# Nanobody design against an SgcJ/EcaC family oxidoreductase

The target is an SgcJ/EcaC family oxidoreductase from Alphaproteobacteria.

Target sequence: MRLARYSVPLLLLTAVVFVRSAMAQDLSPDAATRSEIFALVAAEDKAWNSGNAEEFGARVLPNVVFTNIVGMFTVGREPFLRQHRTIFSTIYKGSTNHQTVQHITLLKPDVAIVDTLSVVRGAQHVLPGIQLIDGAIHTRLEQVLVRRKDGWWVASFHNVAVNPVADQPPPTQ

Starting nanobody, numbered sequentially along the chain: QVQLVESGGGLVQVGGSLRLSCVVSGSDFVIYNVGWYRQAPGKRREMVADINFLDEIKYAGSVKGRFTISRDNAKKTSYLQMNNVKPEDTGVYYCRLTSLETYWGQGTQVTVSS

All structures here are predictions, and every effect on binding is computed from them rather than measured.

## Contacts across the three CDRs

The first variant carries D28Q in the binder's CDR1, and predicted affinity decreases sharply. In the starting design, D28 lies against target H125 and forms a hydrogen bond with it. With glutamine, the complex has no reliable pose. Glutamine can also form hydrogen bonds, but it is longer and neutral, so aspartate's short reach, its charge or both probably suit this histidine.

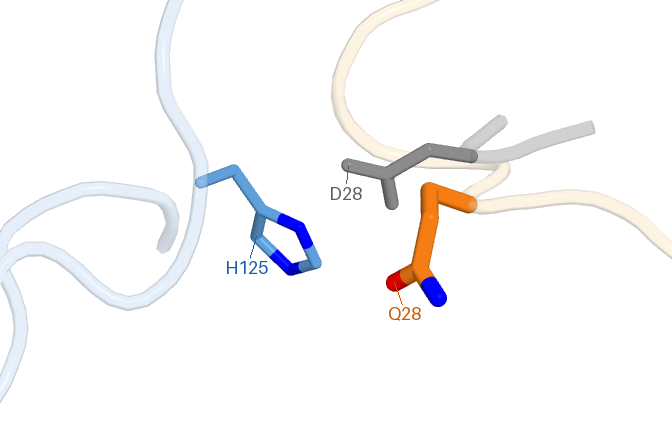
D28Q is shown with target H125, with the old side chain in gray, the new one in orange and the target in blue. Here and below, any dashes link polar atoms that lie close in one sampled model; the text goes by what most predictions agree on, which may be fewer bonds.

Pairing D28N with L54R in CDR2 makes the modelled interaction much weaker, and the binder's position is again uncertain. Asparagine keeps the size of D28 but removes its charge beside target H125. Arginine puts a long, charged side chain where L54 rests on target M72 and Q83. Either swap could be responsible, and the starting design remains the parent sequence.

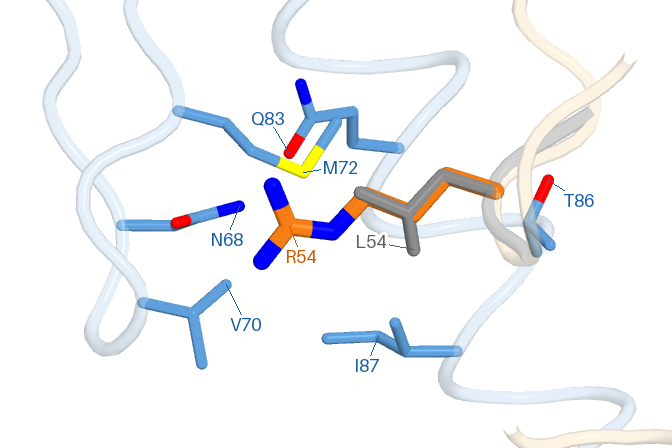
L54R is shown with target N68, V70, M72, Q83, T86 and I87, with the variant laid onto the earlier design's pose.

With S99G in CDR3, predicted affinity decreases. Binder S99 only grazes target P128, yet the glycine variant cannot be placed with confidence. So small a contact hardly explains the loss; glycine may instead leave the loop too flexible.

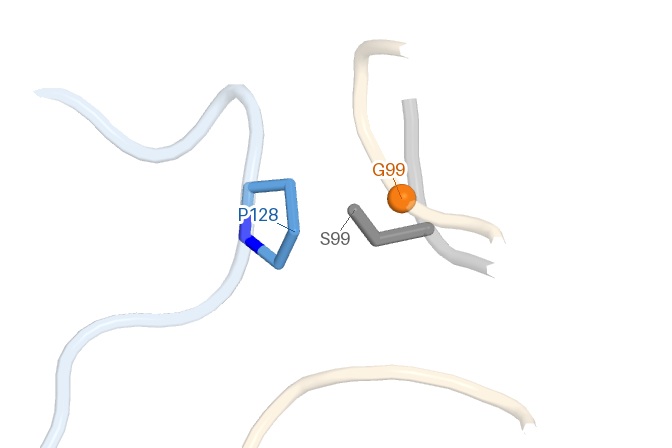
S99G is shown with target P128.

## CDR1 and the target loop from H125 to P128

The CDR1 swap I31V makes the modelled interaction stronger. Binder I31 sits against target H125, L127 and P128, and valine keeps all of these partners. The contacts alone therefore do not explain the gain. Valine retains the branched, nonpolar shape of isoleucine with one carbon fewer, which may let CDR1 settle more comfortably against this loop. This variant becomes the parent sequence.

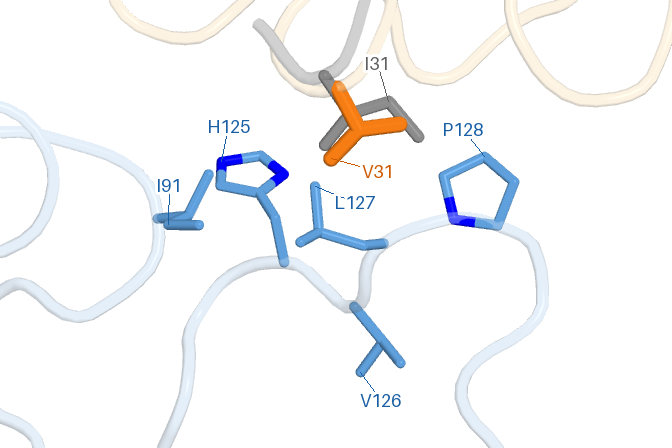
I31V is shown with target I91, H125, V126, L127 and P128.

When V31F is combined with E56Y in CDR2, predicted affinity drops steeply and no dependable pose emerges. Phenylalanine brings a rigid ring to the spot where V31 meets target H125, L127 and P128. Binder E56, which hydrogen bonds to target Q83 in the starting design, only brushes M72 and Q83 in the parent sequence. Crowding at position 31 is plausible, but the tyrosine may contribute too.

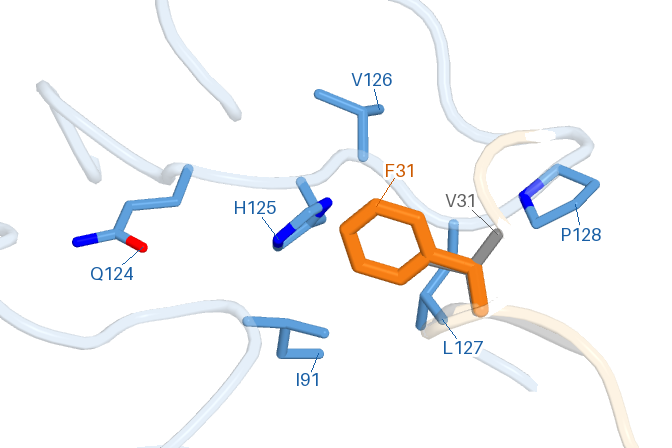
V31F is shown with target I91, Q124, H125, V126, L127 and P128, with the variant laid onto the earlier design's pose.

One position earlier in CDR1, V30Y greatly weakens the modelled interaction. Binder V30 leans on target H125, and tyrosine does the same without finding another partner. The size of the loss is not evident from these contacts, though the large ring may be hard to accommodate at this spot.

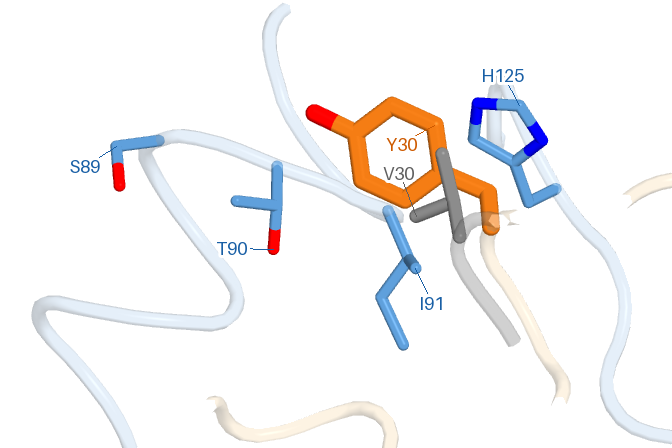
V30Y is shown with target S89, T90, I91 and H125.

The next variant joins V31L to L100F in CDR3, and predicted affinity decreases by a wide margin. In the parent sequence, V31 touches target H125, L127 and P128, while L100 also rests on P128. The variant has no trustworthy pose. Both swaps preserve nonpolar character but add bulk near the same proline, which suggests that shape matters here as well as hydrophobicity. Their separate effects are unknown.

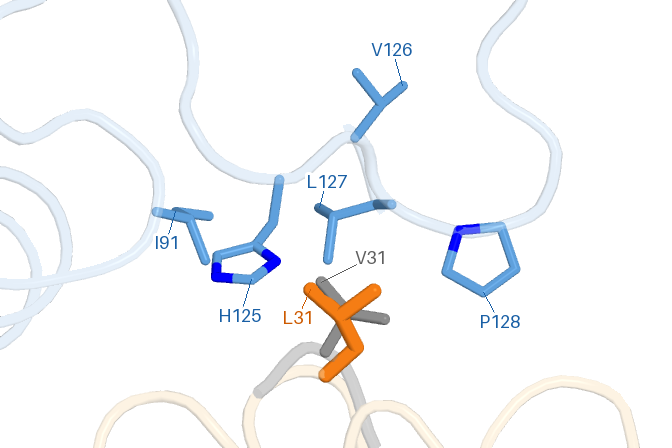
V31L is shown with target I91, H125, V126, L127 and P128.

## The surface around target L127 and P128

L100R leaves predicted affinity essentially unchanged. Like leucine, the binder's arginine lies against target P128, and it also reaches G129. Its carbon chain can probably stand in for leucine while the charged tip stays exposed to solvent. The added contact brings no clear benefit, so the parent sequence keeps L100.

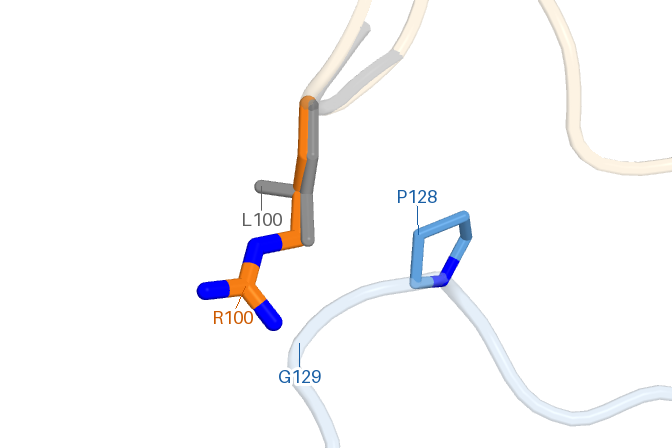
L100R is shown with target P128 and G129.

In CDR2, F53H makes the modelled interaction far weaker. Binder F53 covers target V70, M72 and L127, a nonpolar patch well suited to a phenyl ring. With histidine, the pose becomes uncertain. A smaller, more polar ring probably covers this patch less well and buries nitrogen atoms among side chains that make poor hydrogen-bonding partners.

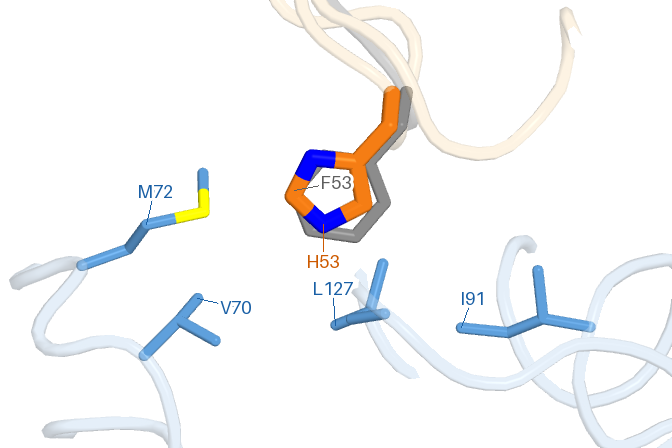
F53H is shown with target V70, M72, I91 and L127.

Predicted affinity falls heavily when V31W and L100K are made together, and the binder cannot be positioned reliably. Tryptophan is much larger than the valine that fits against target H125, L127 and P128, while lysine replaces the leucine on P128. Since position 100 tolerates arginine, which is also long and positive, tryptophan is the likelier cause, although neither swap is tested alone.

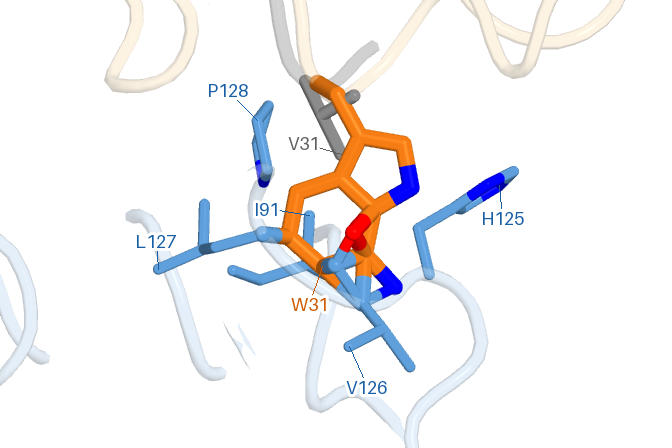
V31W is shown with target I91, H125, V126, L127 and P128.

## Binder position 30

With V30I, predicted affinity increases. Valine contacts only target H125, whereas isoleucine keeps that contact and extends to T90 and I91. The extra carbon appears to bridge these target loops, adding nonpolar contact without much bulk. This variant, carrying both V30I and I31V, is the new parent sequence.

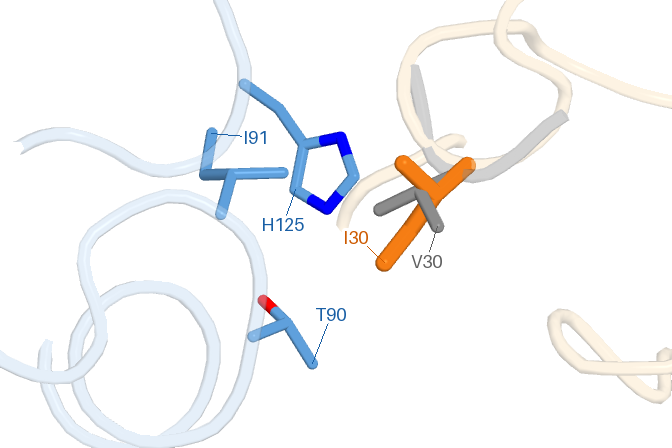
V30I is shown with target T90, I91 and H125.

A further swap at the same position, I30F, leaves the modelled interaction much weaker. Where isoleucine fits against target T90, I91 and H125, phenylalanine yields no credible pose. Tyrosine also fares badly here, and phenylalanine lacks its hydroxyl group, so the shared problem is probably the bulk or flat shape of the ring.

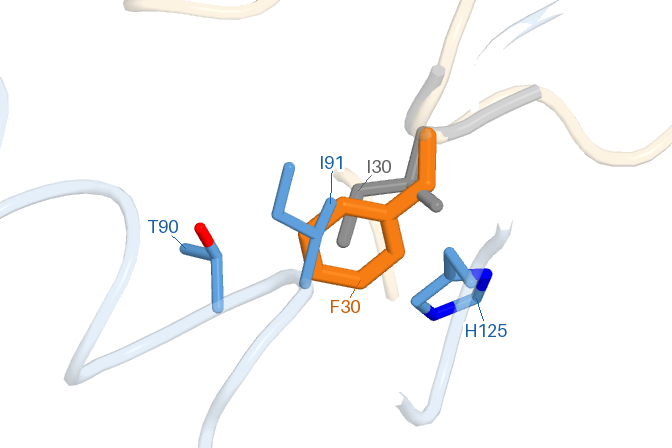
I30F is shown with target T90, I91 and H125.

## CDR3 and CDR2

S99R decreases predicted affinity. Binder S99 now sits against target P128, and arginine keeps that contact. Elsewhere, binder E56 regains its hydrogen bond to target Q83, so the contacts do not account for the decline. With both glycine and arginine doing worse, serine may simply suit the conformation of this loop.

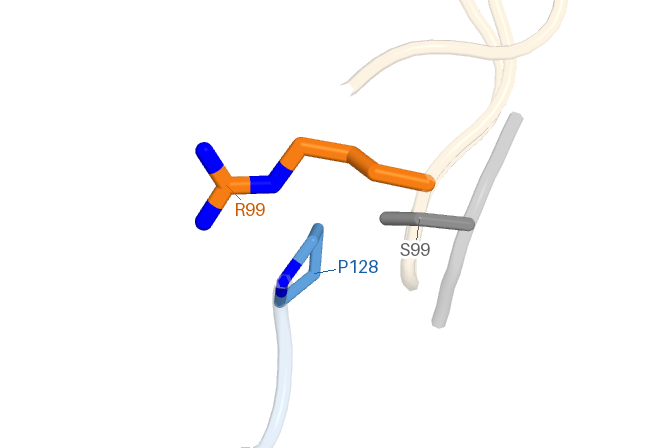
S99R is shown with target P128.

Together, D55E in CDR2 and L100I in CDR3 strengthen the modelled interaction. Binder D55 hardly reaches target T86, while the longer glutamate lies against it with the same charge. Isoleucine maintains leucine's contact with target P128, but branches closer to the backbone. The closer contact with T86 is the more visible change, yet either swap could supply the gain. Both are carried into the parent sequence.

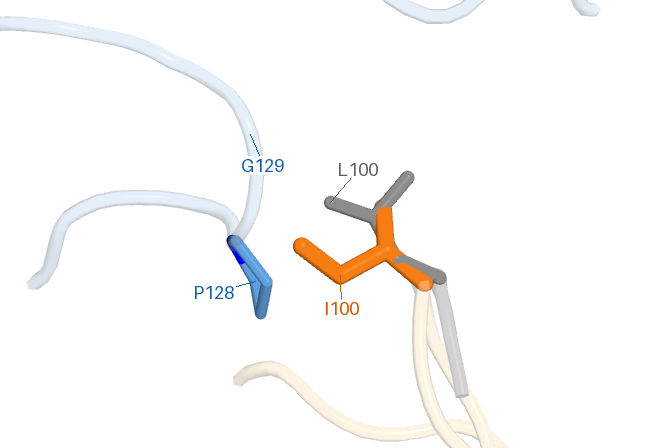
L100I is shown with target P128 and G129.

For F53D combined with S99N, predicted affinity decreases severely, and the pose is unresolved. By this stage binder F53 touches target I91 as well as V70, M72 and L127. Aspartate removes the ring and offers a charge to this nonpolar patch, which is probably costly. Asparagine also alters the binder's contact with target P128, at a position already sensitive to swaps, so the loss cannot be assigned to F53D alone.

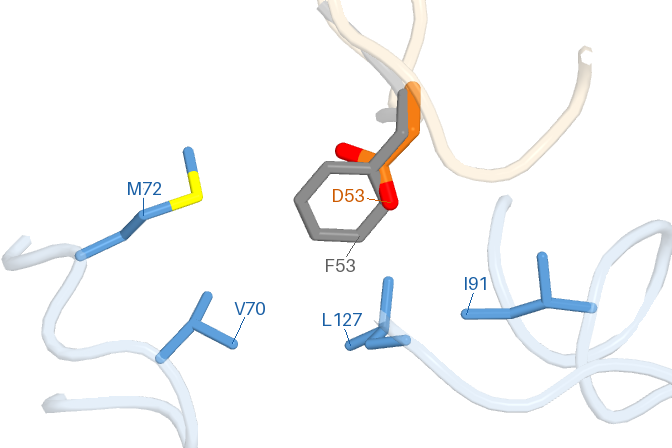
F53D is shown with target V70, M72, I91 and L127, with the variant laid onto the earlier design's pose.

On its own, F53Q makes the modelled interaction far weaker. The phenyl ring's contacts with target V70, M72, I91 and L127 give way to a complex with no settled pose. Glutamine is neutral, so a loss here does not require a charge. Histidine, aspartate and glutamine all offer less nonpolar surface than phenylalanine, which is the likely common thread.

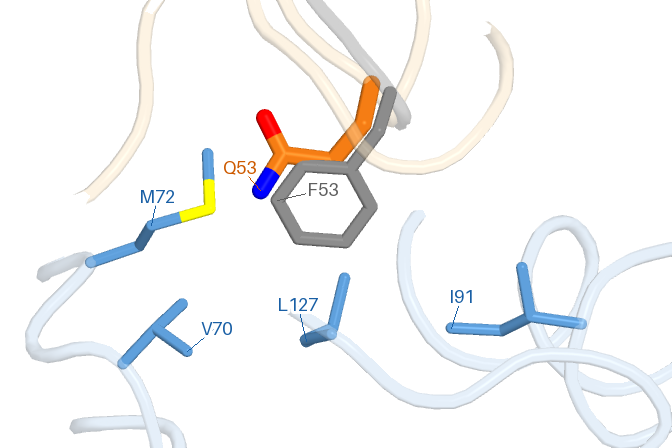
F53Q is shown with target V70, M72, I91 and L127.

## The resulting complex

The best design overall carries V30I, I31V, D55E and L100I. Its predicted affinity is far higher than that of the starting design, and its interface is modelled with confidence.

Final nanobody sequence: QVQLVESGGGLVQVGGSLRLSCVVSGSDFIVYNVGWYRQAPGKRREMVADINFLEEIKYAGSVKGRFTISRDNAKKTSYLQMNNVKPEDTGVYYCRLTSIETYWGQGTQVTVSS

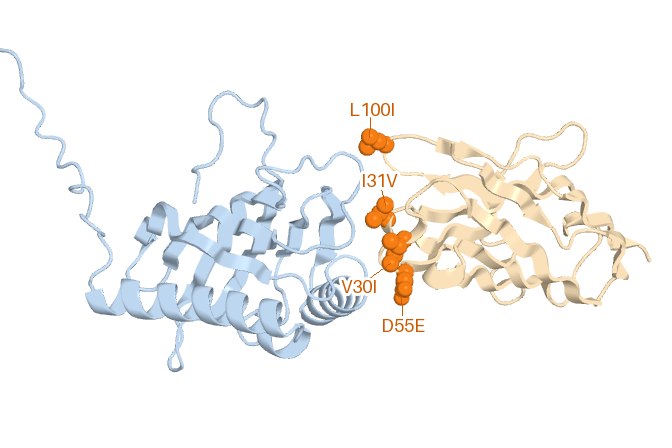
The whole final complex is shown with the target in pale blue, the binder in pale orange and the side chains that differ from the start as orange spheres.

## What this target wants from a binder

The predictions favor a large nonpolar ring at binder position 53, where phenylalanine covers target V70, M72, I91 and L127. Every polar replacement tried there comes with a large predicted loss. Nearby, the best design has L54 on target M72 and Q83, and E55 on T86, though neither position is tested alone.

In CDR1, the predictions favor aspartate at 28 for its hydrogen bond to target H125, followed closely by compact, branched side chains. Isoleucine at 30 spans target T90, I91 and H125, while valine at 31 rests on L127 and P128 in the final complex. Aromatic rings at 30 are best avoided. Side chains larger than valine at 31 also look unfavorable, although only isoleucine is compared without a second swap.

Target P128 is further covered by binder Y32, which is never varied, and by S99 and I100. Serine is preferred to glycine or arginine at 99, while position 100 accepts leucine, arginine or, alongside E55, isoleucine. Overall, the predictions favor closely fitted nonpolar contacts and small adjustments in side-chain size over added bulk or polar groups on the hydrophobic patch.